Designing a minibinder against nematode profilin

An arginine sits in a surface loop of nematode profilin, a small actin-binding protein. Its side chain offers a binding partner a positive charge, hydrogen bond donors and a long stem to lie against, and it is a prominent part of the site covered by the 88-residue helical minibinder described here. All structures and effects on binding below come from computation, and none has been measured.

The target sequence is: MSGWNAYIDTMTGSAPSIKRAAIVGAADGAVWARTEDTNQFKASEVELKAFVALFDDITNVPSKGADIEGVHYVVPRVEESLIFGKKENTGFFAAKTKSAVLIAVYEGPNEVASQVRKAVESMQTYLTSAGY

The starting binder sequence is: SEEVEAEAAREIRGYERPTLRPIAVLNRILDRELARIRRRGRRRGASPEEVEAAEMRAENVVYYYWDILIRRLHRAIRRVRRRARAAQ

Predicted complex (target, then binder):
Amino acid sequence: MSGWNAYIDTMTGSAPSIKRAAIVGAADGAVWARTEDTNQFKASEVELKAFVALFDDITNVPSKGADIEGVHYVVPRVEESLIFGKKENTGFFAAKTKSAVLIAVYEGPNEVASQVRKAVESMQTYLTSAGY
Amino acid sequence: SEEVEAEAAREIRGYERPTLRPIAVLNRILDRELARIRRRGRRRGASPEEVEAAEMRAENVVYYYWDILIRRLHRAIRRVRRRARAAQ
């Protein structure tokens, strides 16, 4: 648990536009770590289970959109293991590893989105190399 | 009511479908441009940082056009949902 919080801190520190983040189990959406206190990541167990299941049929996600924290996002782009969701001045990037899903919710203009993607993909790569 | 909700869903799909097509075109353009950037970087021995900066610039252009389309779509969806709520 405490080690997982360090990964949250690393992601949010590398891209300040990230306001809330979580690392959840890929099989069940169980929260391993999340931003807490003022910027608590607030998603229900049911919502997270449905969210991680999106990765099982990723090519259809743009047609469905994605819901997290009670917010519906349009999904303009997916990649093999990455989902980008967007709503107004907010968005998210979510990336899957073998055992985990990384979620980062950001606020800001379009120029920050690629920085958030980089932060999430870097952590995805790191966790994958560490065996997750 | 079920009928009101079904009508709203149909109307929303009517806005979504035209929006998804240009988004898909932009995705294909971005995929080709990223591939081109990566190939050029390998050919020229560019540092990973140089390639990433070029990729981010290409992404930001596409994200800009997505944002215009997606904001328009969300405004339409909000209007449809307001109307449906008022009808109930």

The arginine is the target's R77. The binder's first helix meets it and the neighboring P76, while the second helix runs across the target's strand residues V74, F84 and K86, the loop at E88, and a helix bearing S114 and R117. Each variant mutates the binder and is compared with the parent sequence, meaning the best design up to that point.

The first mutation is E59Y, in the second helix, where the glutamate lies against the target's R117 and forms a salt bridge with it. The variant is predicted to bind far better and becomes the parent sequence. The tyrosine still rests on R117 and adds a hydrogen bond to the target's E79, while the binder's Y63 gains one to R117. Some packing against the target's Q115 and K118 is lost, and the binder's R71 comes near the like-charged K86 of the target. A neutral ring probably suits this spot because it can cover the arginine without bringing a negative charge close to E79.

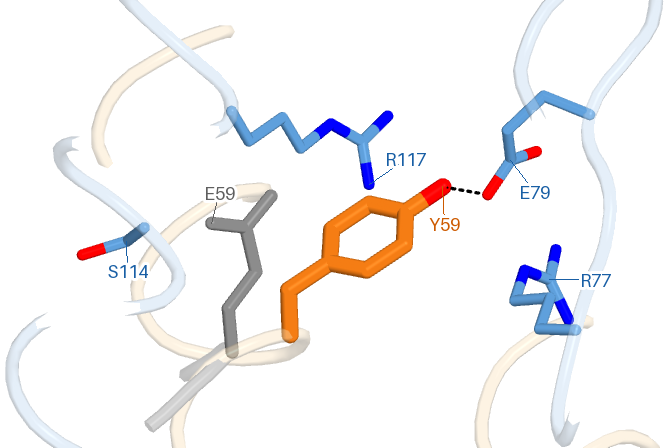
E59Y with the target's R77, E79, S114 and R117, showing the old side chain in gray, the new one in orange and target residues in blue. Throughout, dashed lines are the polar contacts of just the one model drawn; a bond that most other predictions lack is treated as absent in the text.

H74Q changes a histidine farther along the same helix, which in this parent sequence leans on the target's K87 and E88. Predicted binding is about the same, so the histidine stays. The glutamine keeps both contacts and hydrogen bonds to the backbone of the target's K86 and E88. Such bonds may gain little if they only replace bonds to water.

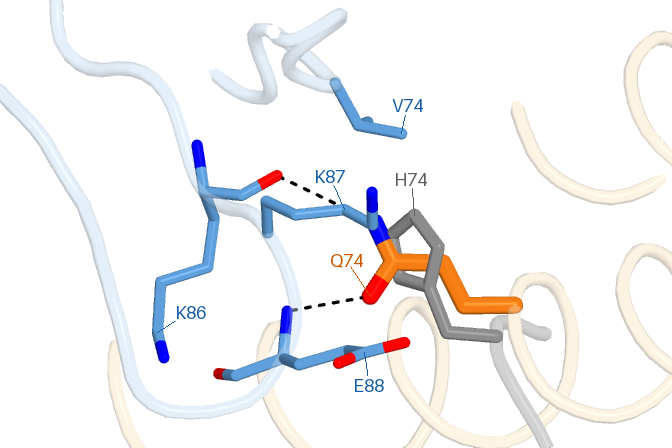
H74Q beside the target's V74, K86, K87 and E88.

The binder's W66, midway along the second helix, fits against the target's P76, R77 and F84. With W66V, the design is expected to be a much weaker binder. Valine only grazes P76, and the binder's Y59 and Y63 now touch R77, with Y63 giving up its contacts to the target's A113, S114 and R117. The small side chain seems to leave a gap that its neighbors cannot fill without a cost.

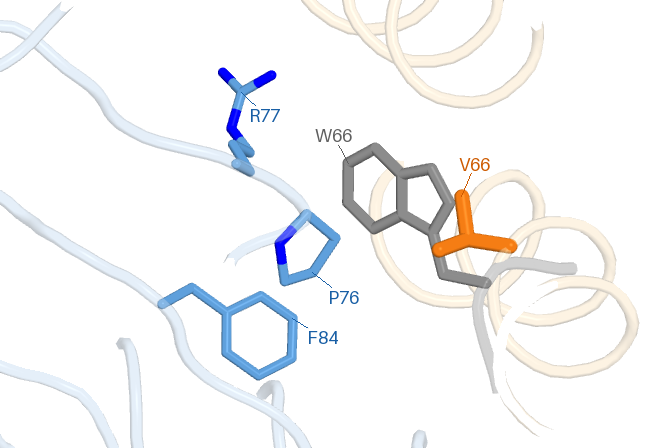
W66V facing the target's P76, R77 and F84.

In the first helix, I23W replaces an isoleucine that rests on the target's P76. This variant is predicted to bind far worse. The tryptophan reaches the target's V74 as well as P76, but the binder's Y63 loses its hydrogen bond to R117 and its D67 loses contact with the target's N110. The added bulk may disturb how the second helix sits, outweighing the local gain.

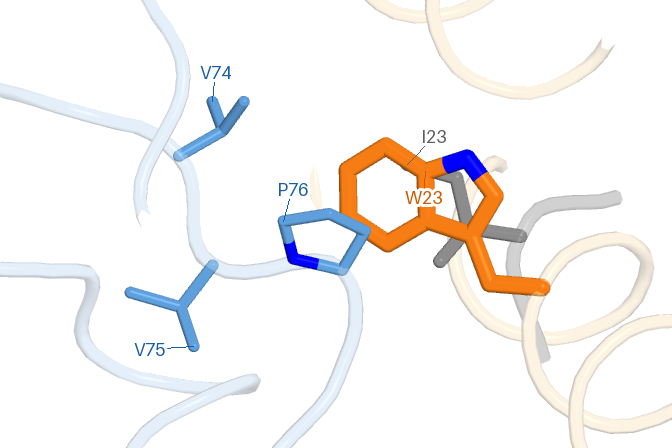
I23W with the target's V74, V75 and P76.

R78H swaps out an arginine, late in the second helix, that forms a salt bridge with the target's E88. The result is expected to be a weaker binder. Histidine, shorter and mostly uncharged, makes no lasting contact with the target. A new hydrogen bond from the binder's D67 to the target's N110 apparently does not make up for the lost charge pair.

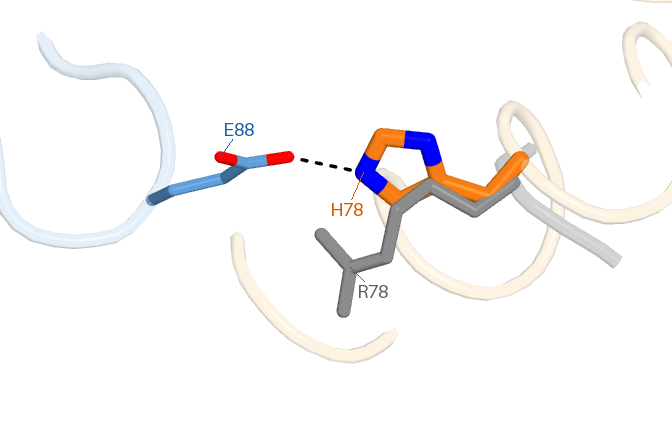
R78H and the target's E88.

W66F puts a phenylalanine in place of the tryptophan that lies against the target's P76, R77 and F84. The variant is predicted to bind better, and W66F joins E59Y in the parent sequence. The smaller ring keeps the same partners. Elsewhere, the binder's L20, E52 and M56 pick up contacts with the target's S63, K118 and Q115, respectively, although the binder's Y63 loses its hydrogen bond to R117. Taken with the valine result, this suggests that a single ring fills the space while letting the helices settle more comfortably than tryptophan does.

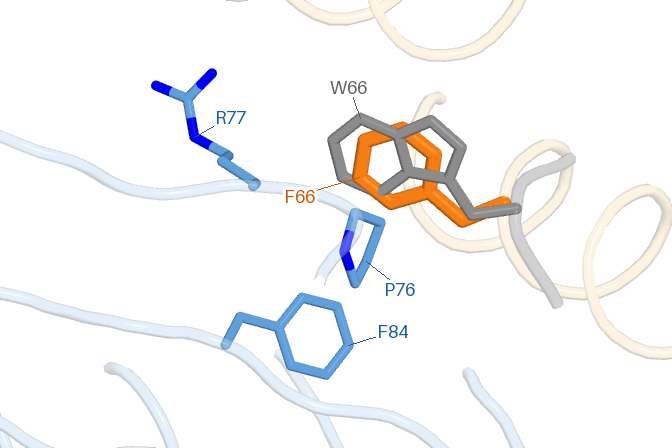
W66F among the target's P76, R77 and F84.

The binder's Y64, in the second helix, only brushes the target's N110. Mutating it, as Y64W, leaves predicted binding essentially unchanged, and the tyrosine is kept. Tryptophan makes the same glancing contact, and the binder's L20 slips off the target's S63. There seems to be little target surface here for a larger ring to use.

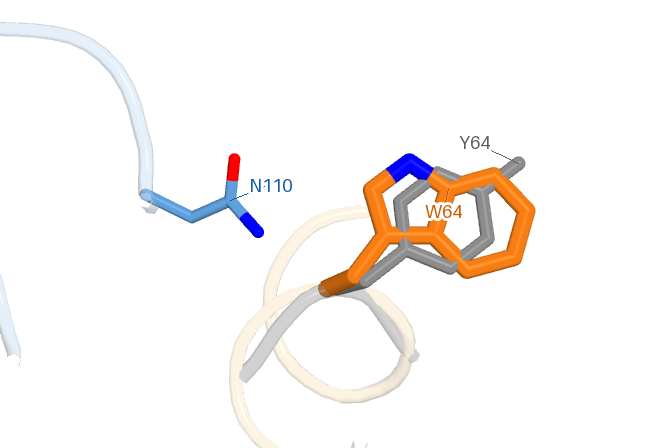
Y64W near the target's N110.

L30K places a lysine in the first helix where a leucine lies along the target's R77. This design is expected to be a far weaker binder. No reliable bound arrangement emerges, so its contacts cannot be described. A likely cause is that a positive charge has replaced a nonpolar surface right beside a positive arginine.

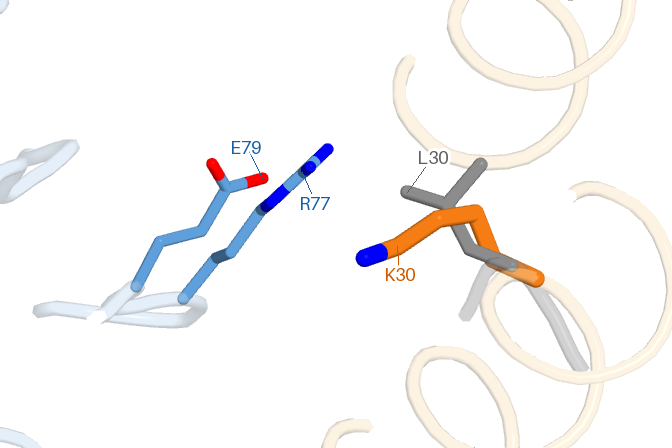
L30K with the target's R77 and E79.

L30R exchanges the same leucine, with its contact to R77, for arginine. The variant is predicted to bind far worse, and its position on the target is also uncertain. Arginines can sometimes stack on one another, but the two results together suggest that a long, positive side chain does not suit this position. The leucine stays.

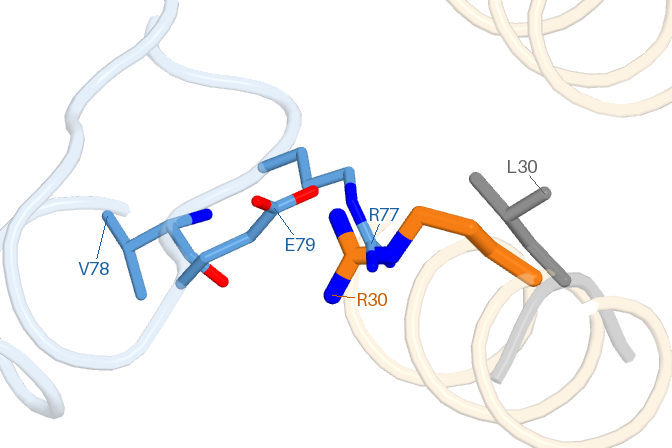
L30R, laid onto the parent sequence's pose, with the target's R77, V78 and E79.

Next door, the binder's D31 forms a salt bridge with the target's R77. The D31P variant is expected to be a weaker binder. Proline has no stable contact with the target. The binder's Y59 also loses its hydrogen bond to E79 and its L20 leaves S63, though its H74 gains a contact with the target's V74. Both the missing charge and proline's tendency to distort a helix could contribute, and this variant cannot separate them.

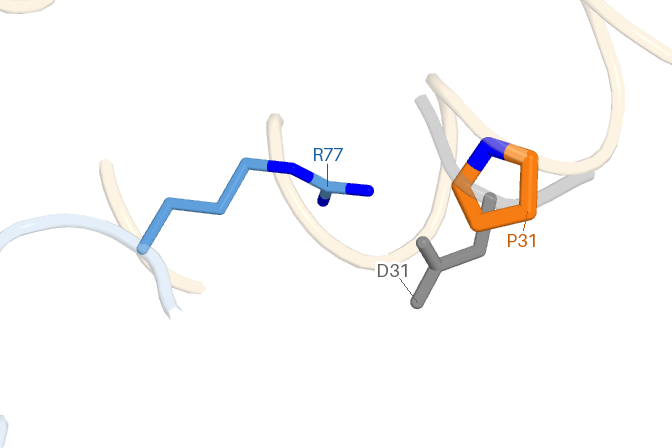
D31P next to the target's R77.

Y59F removes the hydroxyl from the binder's tyrosine, which in the current parent sequence rests on the target's R117 and hydrogen bonds to both E79 and R117. It is predicted to bind about as well, and the tyrosine is retained. Phenylalanine loses the hydrogen bonds but still covers R117. The earlier benefit of E59Y therefore probably comes from the ring, the removal of the negative charge, or both, more than from the hydroxyl.

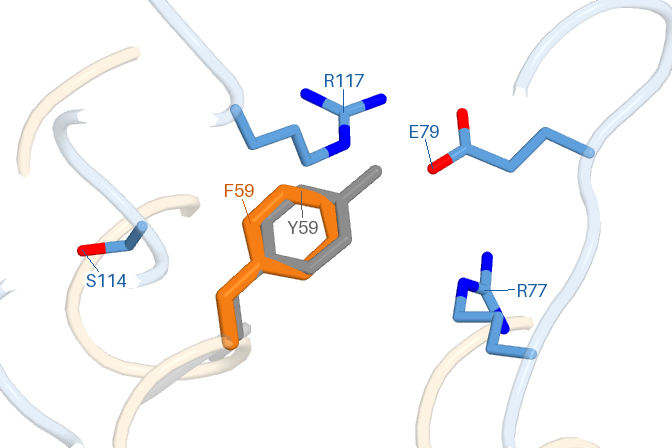
Y59F with the target's R77, E79, S114 and R117.

One helical turn away, Y63F makes the same change to a tyrosine nestled against the target's F84, F93, A113 and S114. Expected binding holds steady, and the parent sequence is unchanged. Phenylalanine keeps all of those partners, with only the distant contact between the binder's L20 and the target's S63 dropping out. In this largely nonpolar patch, the ring appears to do the work.

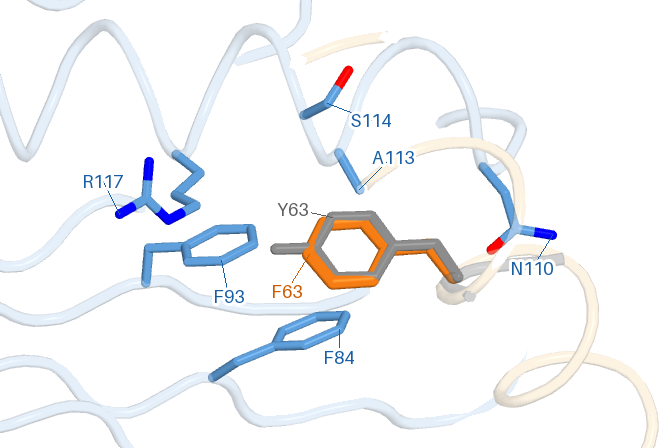
Y63F amid the target's F84, F93, N110, A113, S114 and R117.

H74N replaces the binder histidine that now leans on the target's K87. The variant is predicted to bind neither better nor worse and is not carried forward. Asparagine makes only a faint contact with the target's E88. Since glutamine adds interactions here and asparagine sheds them, both to little effect, the position seems to contribute little.

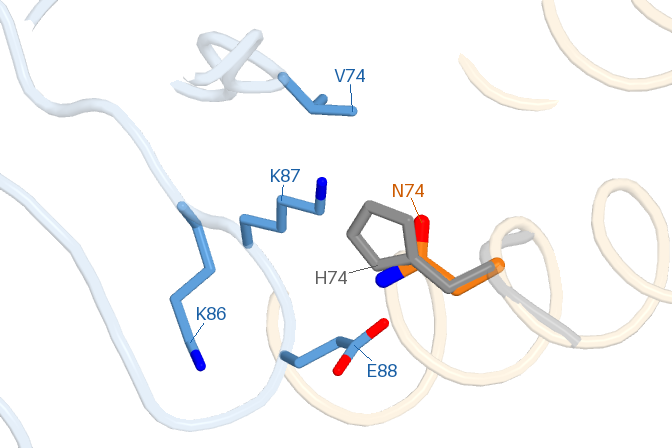
H74N beside the target's V74, K86, K87 and E88.

In the first helix, N27L substitutes leucine for an asparagine that hydrogen bonds to the backbone of the target's P76 and to R77, while also lying against R77. The design is expected to be a much weaker binder, and the modelling gives no trustworthy complex. Leucine is close to asparagine in size but its side chain cannot hydrogen bond, so it plausibly leaves polar groups on the loop without a partner.

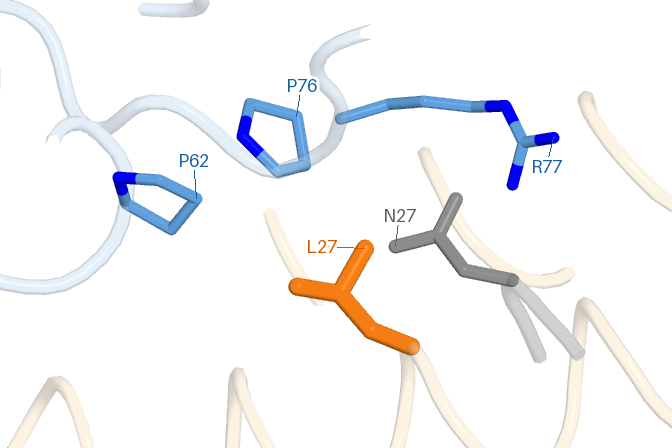
N27L with the target's P62, P76 and R77.

M56I alters a second-helix methionine that stretches across the target's S114 and Q115. Predicted binding is much the same, and methionine remains. The shorter, branched isoleucine just skims S114, which suggests that the methionine's packing on these polar residues is worth fairly little.

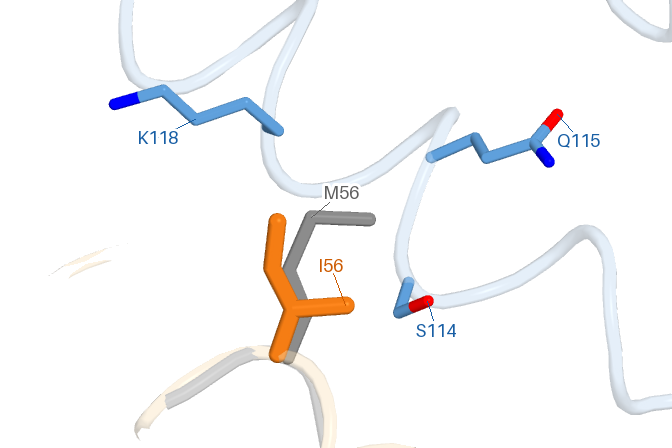
M56I near the target's S114, Q115 and K118.

Y63H puts a histidine where the binder's tyrosine meets the target's F84, F93, A113 and S114. This variant is predicted to bind worse. Histidine holds on to F84 and A113 but no longer touches F93 or S114. Given that phenylalanine is tolerated, the likely problem is a ring too small and polar for the patch.

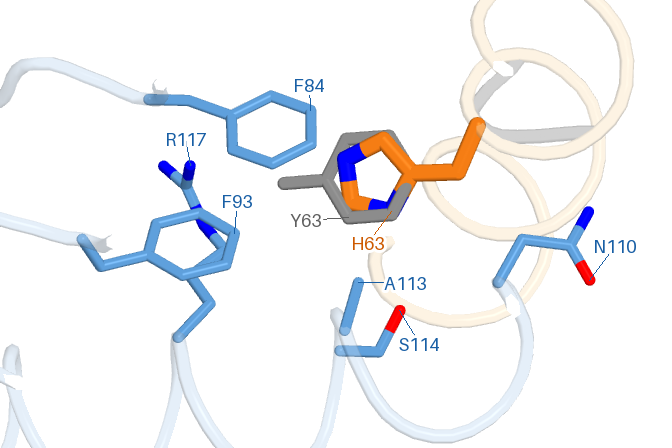
Y63H amid the target's F84, F93, N110, A113, S114 and R117.

P18E replaces a first-helix proline that has no persistent contact with the target. The variant is expected to be a stronger binder and becomes the parent sequence. The glutamate makes no persistent contact either, and the only shift is that the binder's L20 moves from the target's S63 to P62. The contacts do not really explain the gain. Removing a proline may let the helix form more regularly, but that is conjecture.

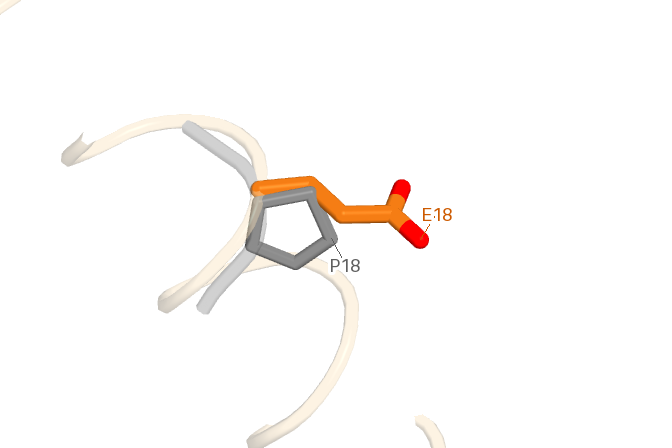
P18E on the binder, with no target residue close enough to be drawn.

N27W brings a tryptophan to the position where the binder's asparagine hydrogen bonds to the target's P76 backbone and R77. It is predicted to bind far worse, with no dependable placement on the target. The large ring cannot reproduce the amide's pairing of donor and acceptor, and it may also crowd the loop. Together with N27L, this points to a need for a compact polar group here.

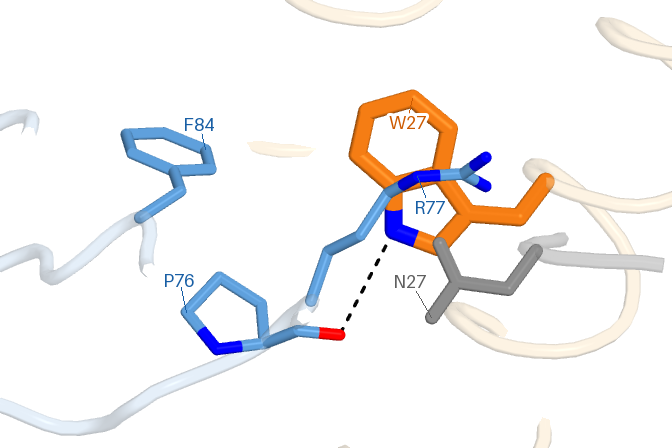
N27W with the target's P76, R77 and F84.

The best design overall is P18E/E59Y/W66F. It is predicted to bind far better than the starting design, and its interface is modelled with confidence.

Its sequence is: SEEVEAEAAREIRGYERETLRPIAVLNRILDRELARIRRRGRRRGASPEEVEAAEMRAYNVVYYYFDILIRRLHRAIRRVRRRARAAQ

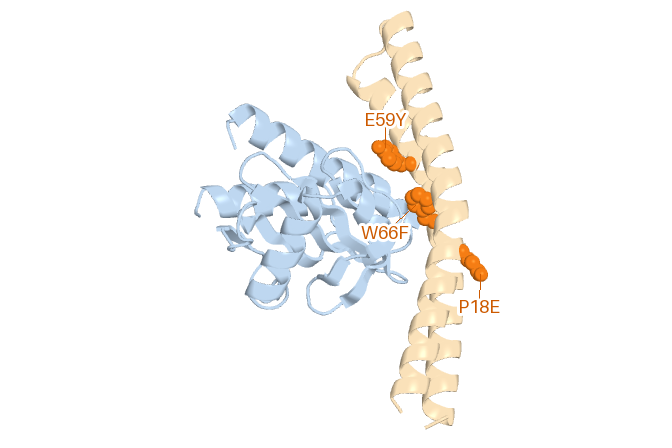
The whole final complex, with the target in pale blue, the binder in pale orange and the side chains of P18E/E59Y/W66F as orange spheres.

The predictions favor a binder that surrounds the target's P76 and R77 with complementary side chains. On the first helix, that means an asparagine at 27 to hydrogen bond to the loop, a leucine at 30 along the arginine, an aspartate at 31 to pair with its charge, and a modest nonpolar residue such as isoleucine at 23. Away from direct contact, glutamate is preferred to proline at 18.

On the second helix, the predictions favor a row of aromatic rings: tyrosine or phenylalanine at 59 over the target's R117, either of them at 63 against F84 and F93, and phenylalanine at 66 against P76, R77 and F84. An arginine at binder position 78 is worth keeping for its salt bridge to the target's E88. The binder's D67 and I70 contact the target's K86 in both the starting and final designs, but are untested, while positions 56, 64 and 74 tolerate the substitutions tried. The changes to avoid, by these predictions, are positive charge at 30, nonpolar or bulky residues at 27, proline at 31, tryptophan at 23, histidine at 63 or 78, and a side chain as small as valine at 66.